The surface covered by the binder lies on a GIY-YIG domain-containing protein from Pseudomonadota, where strands, helices and loops present a mix of hydrophobic and charged side chains. The sequence shown may be just one domain of that protein.

Target: MTNLETDWWVYLVRCSDQSLYTGVTTDLVRRVDEHNGRQPGGARYTRARRPVALVWSERCNSRSEAQRQEAAVRRLSRRQKDRLIDHGDPGVSV

Starting binder, a 117-residue nanobody (VHH): QVQLQESGGGLVQAGGSLRLSCKASGIIFSKSLLTWYRQAPGKERELVALILNGYTRQTVDSVKGRFTISRDNVQNTVYLEMNNLKPEDTAVYYCNAQNPRQVEEYWGQGTQVTVSS

A model of the two together, with the target as the first chain:
């Protein structure tokens, strides 16, 4: 199948101190590994606060959309971010 | 007490399929990040796939298109459906769960997958 669109993700991770970190990526698997130190990279903020857990994400159609969404999420209050996490995608039944 | 139990491993010929299962107890399963890792002999453990929910799931590039992760929140089970298996997929496969509120990480004991040429 020839779907050529690159998936972009905006996401939140929860850190060991319960703080939230917002980022964007094309590869959630790699990025979570980086934040947790299983691969080189990550971010200074999350390195000091490992382990971290992915708690929310949203697929975006482009880099520009992901960057706009990242900025919007960063401006949210903690209560608003908690609502995103709690009202995010429902569990999936198989 | 949190427990994760993997099953479904075994010996299969290249090109074959297996479905791994990991049943969880003692956690808030529907909100947990669930991941599959694998470790081949002499190699470091590597993340293979993750699922948070039906909209957030991904596999690493080396298995993309061949492996699918899914979850059943009624049965508290996460699955890894593995198709078109290759000898390089041979490894012990581990289930991992993270409680999103406590950021606590739990591991299963692993299940062996062996893919013969």
């Amino acid at each position: 199948m020839t779907n050529l669109e690159t998936d972009w993700w905006v996401y939140l991770v929860r850190c060991s101190d319960q703080s939230l970190y917002t980022g964007v990526t094309t590869d959630l698997v790699r990025r979570v590994d980086e934040h947790n130190g299983r691969q080189p990279g990550g971010a200074r903020y999350t390195r000091a606060r490992r382990p971290v857990a992915l708690v929310w994400s949203e697929r975006c159609n482009s880099r520009s959309e992901a960057q706009r969404q990242e900025a919007a999420v960063r401006r949210l209050s903690r209560r608003q971010k908690d609502r995103l996490i709690d009202h995010g995608d429902p569990g999936v039944s198989v | 007490q949190v427990q994760l139990q993997e099953s479904g491993g075994g010996l299969v010929q290249a090109g074959g399929s297996l479905r791994l299962s990991c049943k969880a107890s003692g956690i808030i399963f529907s909100k947990s990040l669930l991941t599959w890792y694998r470790q081949a002999p002499g190699k470091e453990r590597e993340l293979v796939a993750l699922i948070l929910n039906g909209y957030t799931r991904q596999t690493v590039d080396s298995v993309k298109g061949r492996f699918t992760i899914s979850r059943d929140n009624v049965q508290n089970t996460v699955y890894l459906e593995m198709n078109n298996l290759k000898p390089e997929d041979t490894a012990v496969y581990y289930c991992n769960a993270q409680n999103p509120r406590q950021v606590e990480e739990y591991w299963g004991q692993g299940t062996q997958v062996t893919v013969s040429s």

Numbering runs sequentially along each chain and follows no antibody scheme. All structures and outcomes here come from computation, not measurement. Each round makes substitutions in the parent sequence, the best design so far.

## Round 1

Provided G54R, T56S and R57K in CDR2 and R101S in CDR3 are present, the binder's hold on the target is predicted to loosen. The set adds a bulky cation at 54, removes one at 101 and changes 56 and 57 conservatively. Neither the start nor the variant docks convincingly, so contacts offer no explanation. The starting sequence remains the parent.

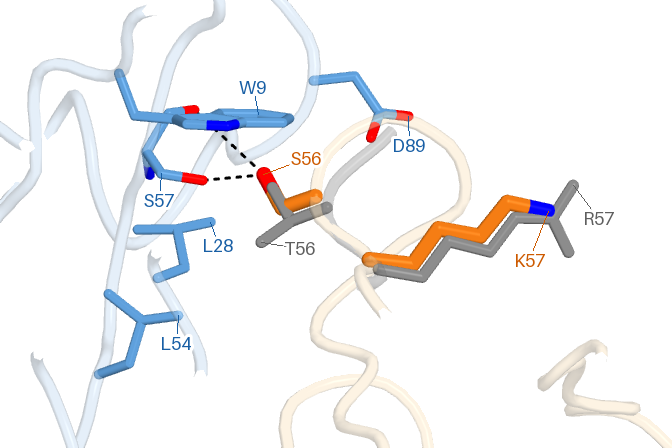
Binder substitutions T56S and R57K are shown with target W9, L28, L54, S57 and D89, with old side chains gray, new ones orange and target residues blue. In every panel, a dashed line is a polar contact in that particular model; some don't hold up in repeat predictions, and the text doesn't count them.

## Round 2

With L52E and R57Q in CDR2 and P100V and R101Y in CDR3, predicted affinity falls. The binder loses two positive charges, gains a negative one and gives up a rigid proline. Its placement is still uncertain, so the decline cannot be traced to a contact. The parent is unchanged.

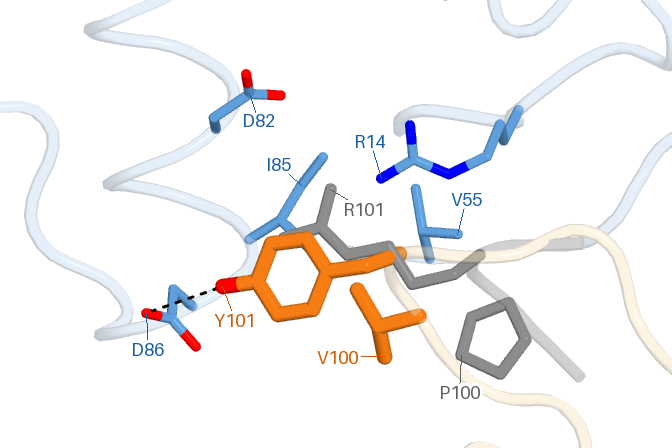
Binder R101Y and P100V are shown with target R14, V55, D82, I85 and D86.

## Round 3

The variant with L33Y in CDR1 and P100L in CDR3 underperforms the parent sequence in predicted binding. Both side chains grow larger, but no reliable binding geometry emerges to show why that fares worse. The pair is set aside.

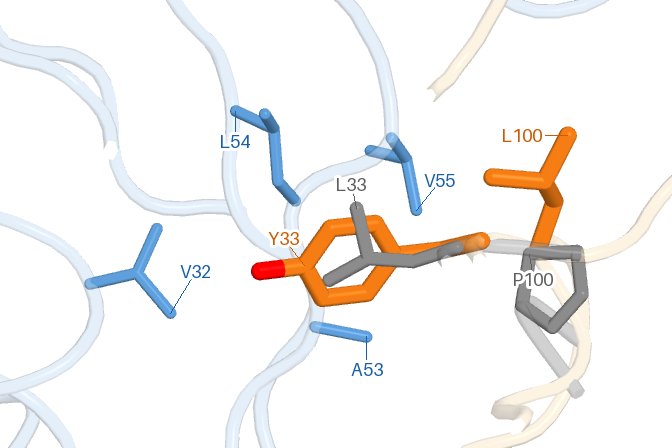
Binder P100L and L33Y are shown with target V32, A53, L54 and V55.

## Round 4

P100L and V103P, both within CDR3, strongly favor predicted binding. A defined interface appears where there was none. Binder L100 rests against target V55 and I85 and makes a backbone hydrogen bond to target R14, while binder P103 grazes target Q18.

Leucine suits that hydrophobic pair, and unlike proline it has a backbone NH to donate. Yet P100L brought no gain alongside L33Y in round 3. The proline at 103 may shape the loop so that the leucine can reach its site, though neither substitution is tested alone. Both enter the parent sequence.

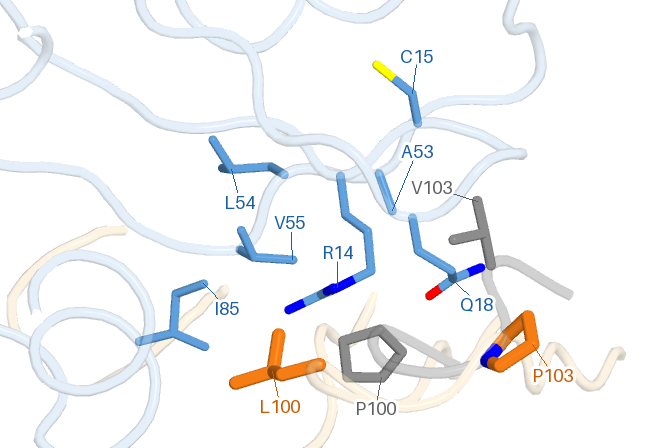
Binder V103P and P100L are shown with target R14, Q18, V55 and I85.

## Round 5

Provided L33Y in CDR1 and Y55A in CDR2 are present, the binder's hold is expected to tighten. Leucine at 33 reached only target L54, whereas the broader tyrosine ring covers target A53 as well. Alanine at 55 gives up the old tyrosine's contact with target D89, and binder L50 now meets target L28.

Wider coverage of the hydrophobic patch plausibly outweighs the lost contact, although the credit could belong to either change. L33Y was also part of round 3, so its value may depend on CDR3 already being seated. Both substitutions are kept.

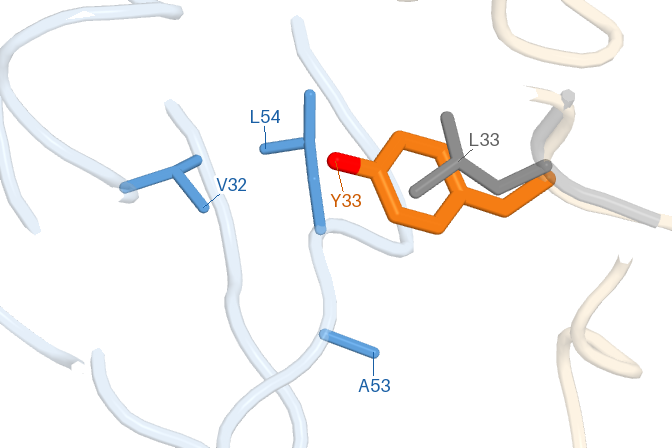
Binder L33Y is shown with target V32, A53 and L54.

## Round 6

With Y33T in CDR1 and N99H, R101Y and Q102G in CDR3, predicted affinity falls steeply. In the parent, binder Y33 covers target A53 and L54, binder N99 and Q102 make backbone hydrogen bonds to target R14, and binder R101 forms salt bridges with target D82 and D86.

The variant has no dependable placement. Threonine is much shorter than tyrosine, tyrosine at 101 cannot form salt bridges, and glycine makes the loop more flexible. Any of these could contribute, and the parent stays.

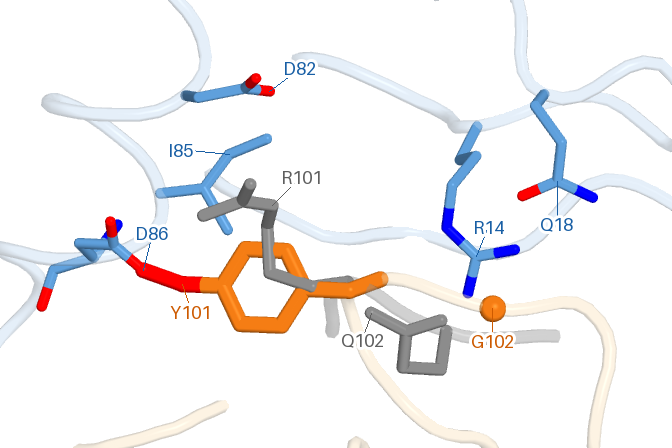
Binder R101Y and Q102G are shown with target R14, Q18, D82, I85 and D86.

## Round 7

The variant carrying K31R in CDR1, N53D in CDR2, and N99H and E105Q in CDR3 outperforms the parent sequence in modelled binding. Lysine at 31 hydrogen-bonded to the backbone of target D86. Arginine instead bonds to the backbone of target I85, lies against D86 and forms a salt bridge with it. Its broad guanidinium group can serve several partners at once, a plausible but unisolated source of the gain.

Binder D53 loses the asparagine's faint contacts with target G88, D89 and P90, and binder Q105 just reaches target P51. The backbone bonds from binder 99 and 102 to target R14 disappear, and binder R101 now sits near that like-charged residue. These apparent costs are tolerated, and N99H alone is unlikely to explain round 6. All four substitutions carry forward.

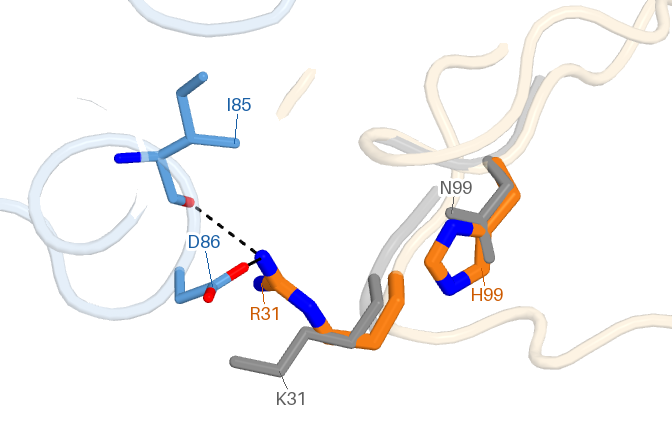
Binder K31R and N99H are shown with target I85 and D86.

## Round 8

L50V and L52N within CDR2 strongly disfavor predicted binding. In the parent, binder L50 nestles against target L28, V29 and L54, and binder L52 lies across target L54, V55 and W56. Valine shortens one contact and asparagine puts a polar amide in the other, which probably weakens the hydrophobic center of the interface. The variant no longer docks convincingly and is dropped.

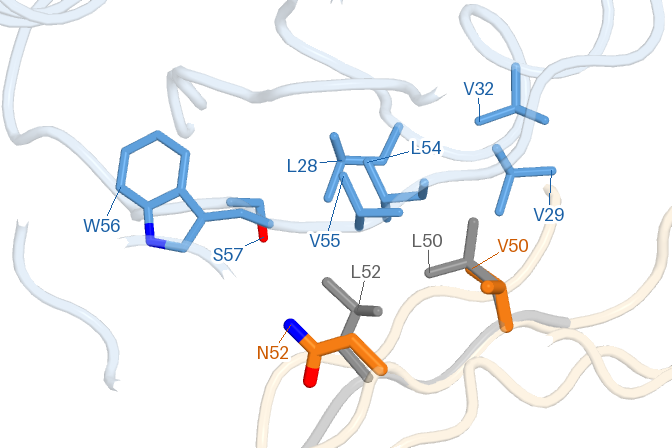
Binder L52N and L50V, overlaid on the earlier design's pose, are shown with target L28, V29, L54, V55 and W56.

## Round 9

Provided P103Y and Q105I are present in CDR3, the hold on the target is predicted to loosen sharply. Binder P103 sits against target Q18, and binder Q105 only brushes target P51. Losing such modest contacts hardly explains why the whole placement becomes uncertain. A role for proline in shaping the loop would fit round 4, but the isoleucine may also matter. The parent is retained.

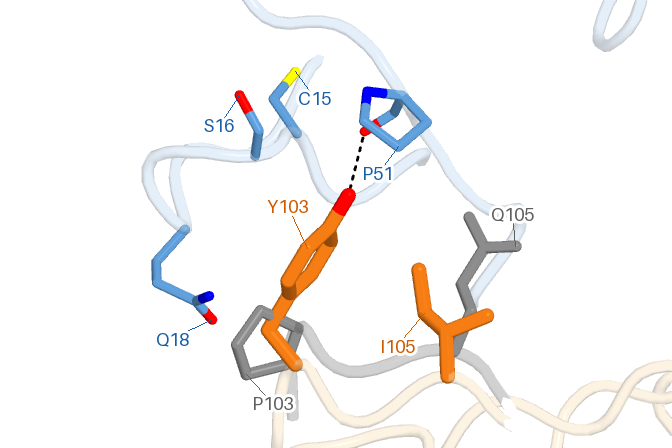
Binder P103Y and Q105I are shown with target C15, S16, Q18 and P51.

## Round 10

With S32Y and Y33A in CDR1, computed affinity falls steeply. This variant still docks, so the changes can be followed. Tyrosine at 32 finds no lasting target contact, just like the serine before it. Alanine at 33 loses target A53 and scarcely reaches target L54.

Binder R31 also loses its bond to the backbone of target I85, while binder L47 and L50 lose contact with target D33 and L28, respectively. Binder R101 gains packing against target D86, but evidently too little to compensate. A ring at 32 seems unable to stand in for the one at 33, and the pair is discarded.

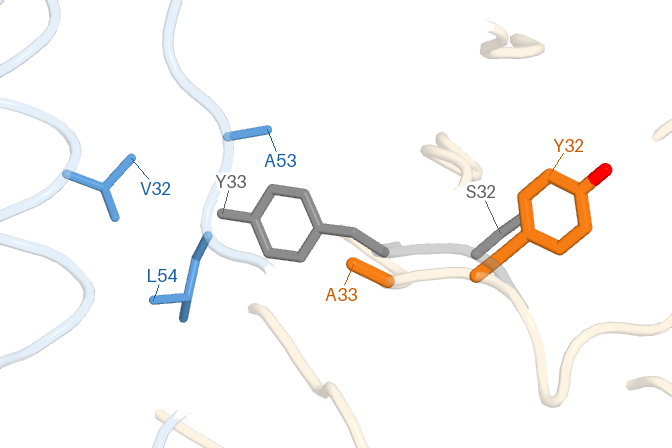
Binder Y33A and S32Y are shown with target V32, A53 and L54.

## Round 11

The variant with Y33T in CDR1, A55R and R57T in CDR2, and R101Y in CDR3 greatly underperforms the parent sequence in predicted binding. Binder A55 lightly touches target W9, and binder R57 has no persistent contact. The other two substitutions remove the ring over target A53 and L54 and the salt bridges to target D82 and D86. That pair, shared with round 6, is the likelier reason the binder loses its defined position. The parent stands.

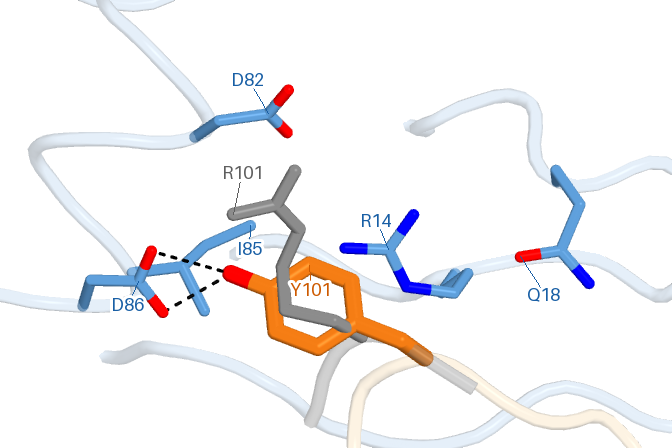
Binder R101Y is shown with target R14, Q18, D82, I85 and D86.

## Round 12

Y33M in CDR1 and R101Y in CDR3 strongly disfavor predicted binding. Methionine keeps position 33 hydrophobic but lacks a flat ring to lay over target A53 and L54. Tyrosine at 101 would relieve the repulsion from target R14, at the price of the pairing with target D82 and D86. No reliable placement remains, and the two effects cannot be separated. Neither substitution is kept.

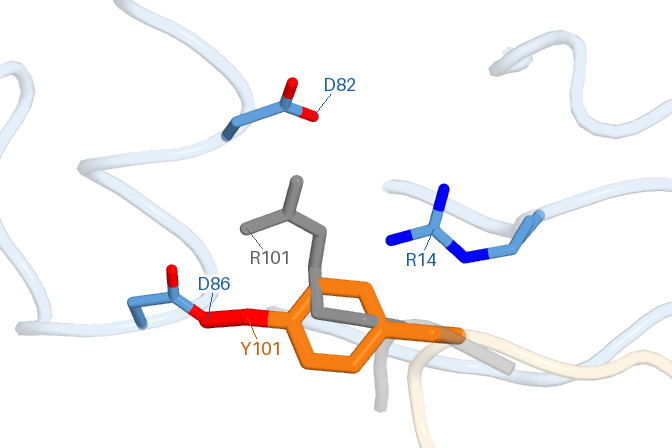
Binder R101Y is shown with target R14, D82 and D86.

## Round 13

Provided L52K in CDR2 and R101K in CDR3 are present, the modelled hold loosens sharply. Lysine at 52 brings a charge to the site where leucine covers target L54, V55 and W56. Lysine at 101 keeps the positive charge but may span target D82 and D86 less well than arginine. Either could account for the uncertain docking, so this round does not settle whether lysine can serve at 101. The parent stays.

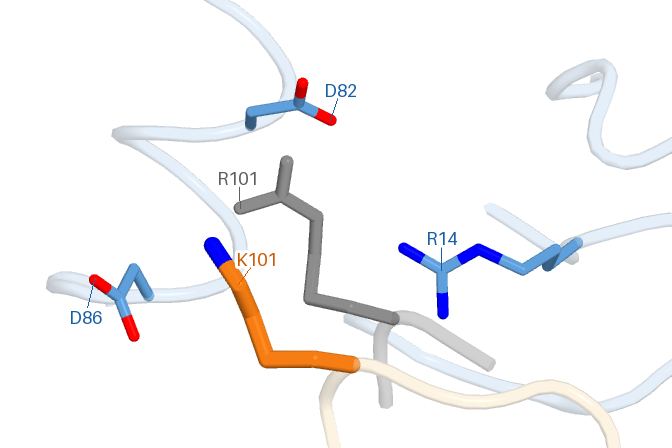
Binder R101K is shown with target R14, D82 and D86.

## Round 14

With Q58F in CDR2 and L100I in CDR3, predicted affinity falls steeply. Binder Q58 leans on target L28 and hydrogen-bonds to its backbone, a bond that phenylalanine's side chain cannot make. Isoleucine at 100 is as hydrophobic as leucine, but it branches closer to the backbone and may fit target V55 and I85 differently. The variant lacks a credible docked structure and is rejected.

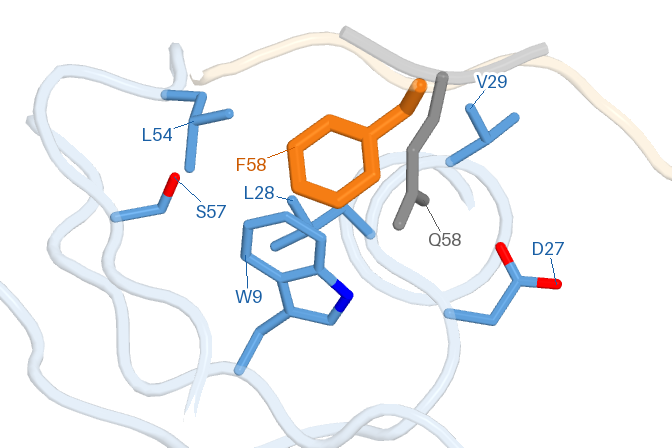
Binder Q58F, overlaid on the earlier design's pose, is shown with target D27, L28, V29 and L54.

## Round 15

The variant with Q58F in CDR2 and R101D in CDR3 greatly underperforms the parent sequence in predicted binding, and its placement is unresolved. The side-chain bond to the backbone of target L28 is again unavailable. Aspartate at 101 might attract target R14, but it would face target D82 and D86 with the same charge, which is probably the larger effect. The parent is unchanged.

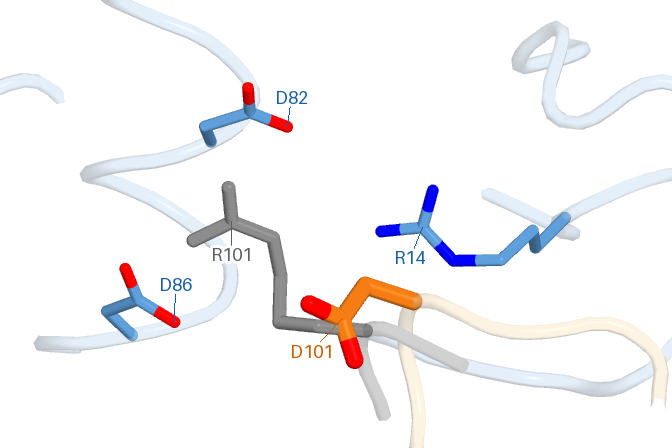
Binder R101D, overlaid on the earlier design's pose, is shown with target R14, D82 and D86.

## Round 16

R31Q and Y33G in CDR1, together with L50Y and L52F in CDR2, strongly disfavor predicted binding. Glutamine cannot keep the salt bridge to target D86, and glycine leaves no side chain to cover target A53 and L54. The new rings at 50 and 52 may crowd the space the leucines fill around target L28, L54 and W56. With no trustworthy structure, the cause stays open, and the set is dropped.

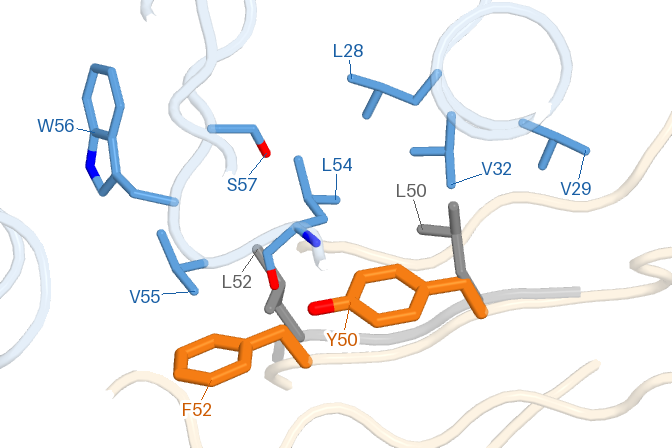
Binder L50Y and L52F, overlaid on the earlier design's pose, are shown with target L28, V29, L54, V55 and W56.

## Round 17

Provided L50M, L52I and T59G in CDR2 and P103Y in CDR3 are present, the hold is expected to loosen sharply. Methionine and isoleucine preserve hydrophobicity but alter the shapes presented around target L54. Glycine removes binder T59's faint contact with target V29, and tyrosine replaces the proline beside target Q18. Docking again becomes uncertain. Since P103Y also features in round 9, the loss need not come from the two leucine replacements. The parent is retained.

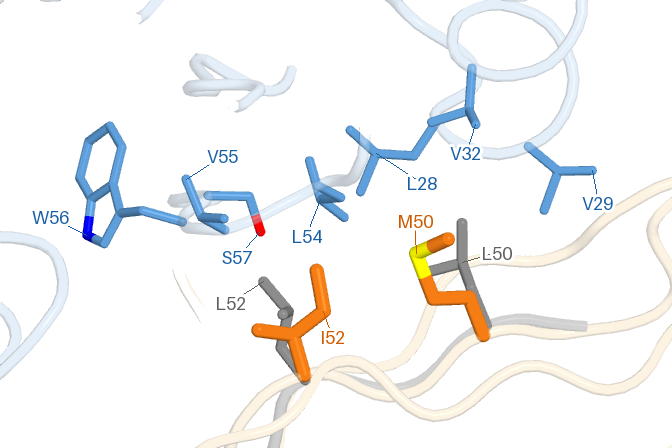
Binder L52I and L50M, overlaid on the earlier design's pose, are shown with target L28, V29, L54, V55 and W56.

## What the target favors

The best design overall is the round 7 variant, which carries K31R, L33Y, N53D, Y55A, N99H, P100L, V103P and E105Q. It is predicted to bind far better than the start, with moderate confidence in its interface.

Final sequence: QVQLQESGGGLVQAGGSLRLSCKASGIIFSRSYLTWYRQAPGKERELVALILDGATRQTVDSVKGRFTISRDNVQNTVYLEMNNLKPEDTAVYYCNAQHLRQPEQYWGQGTQVTVSS

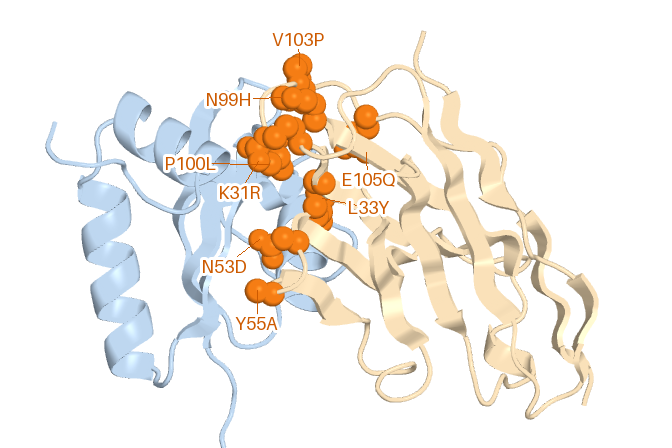
The final complex is shown with the target pale blue, the binder pale orange and the side chains that differ from the start as orange spheres.

The predictions favor hydrophobic coverage of target L28, V29 and A53 through W56. The binder supplies it with tyrosine at 33 and leucines at 50, 52 and 100, the last also reaching target I85. Framework L47 and V60 extend the contact around target V29.

At the edges, the models favor arginines at binder 31 and 101, facing the acidic helix that carries target D82 and D86. Binder Q58 hydrogen-bonds to the backbone of target L28, binder T56 to target S57, and the backbone of binder L100 to target R14. Proline at 103 appears to support the CDR3 conformation. Like charges remain between binder R101 and target R14, and between binder D61 and target D27.

Because substitutions always come in groups, each preference is an inference. The predictions argue against shrinking the binder's ring at 33, putting polar or bulkier residues in place of its leucines at 50 and 52, removing the hydrogen-bonding amide at 58, neutralizing or reversing the charge at 101, and giving up the proline at 103.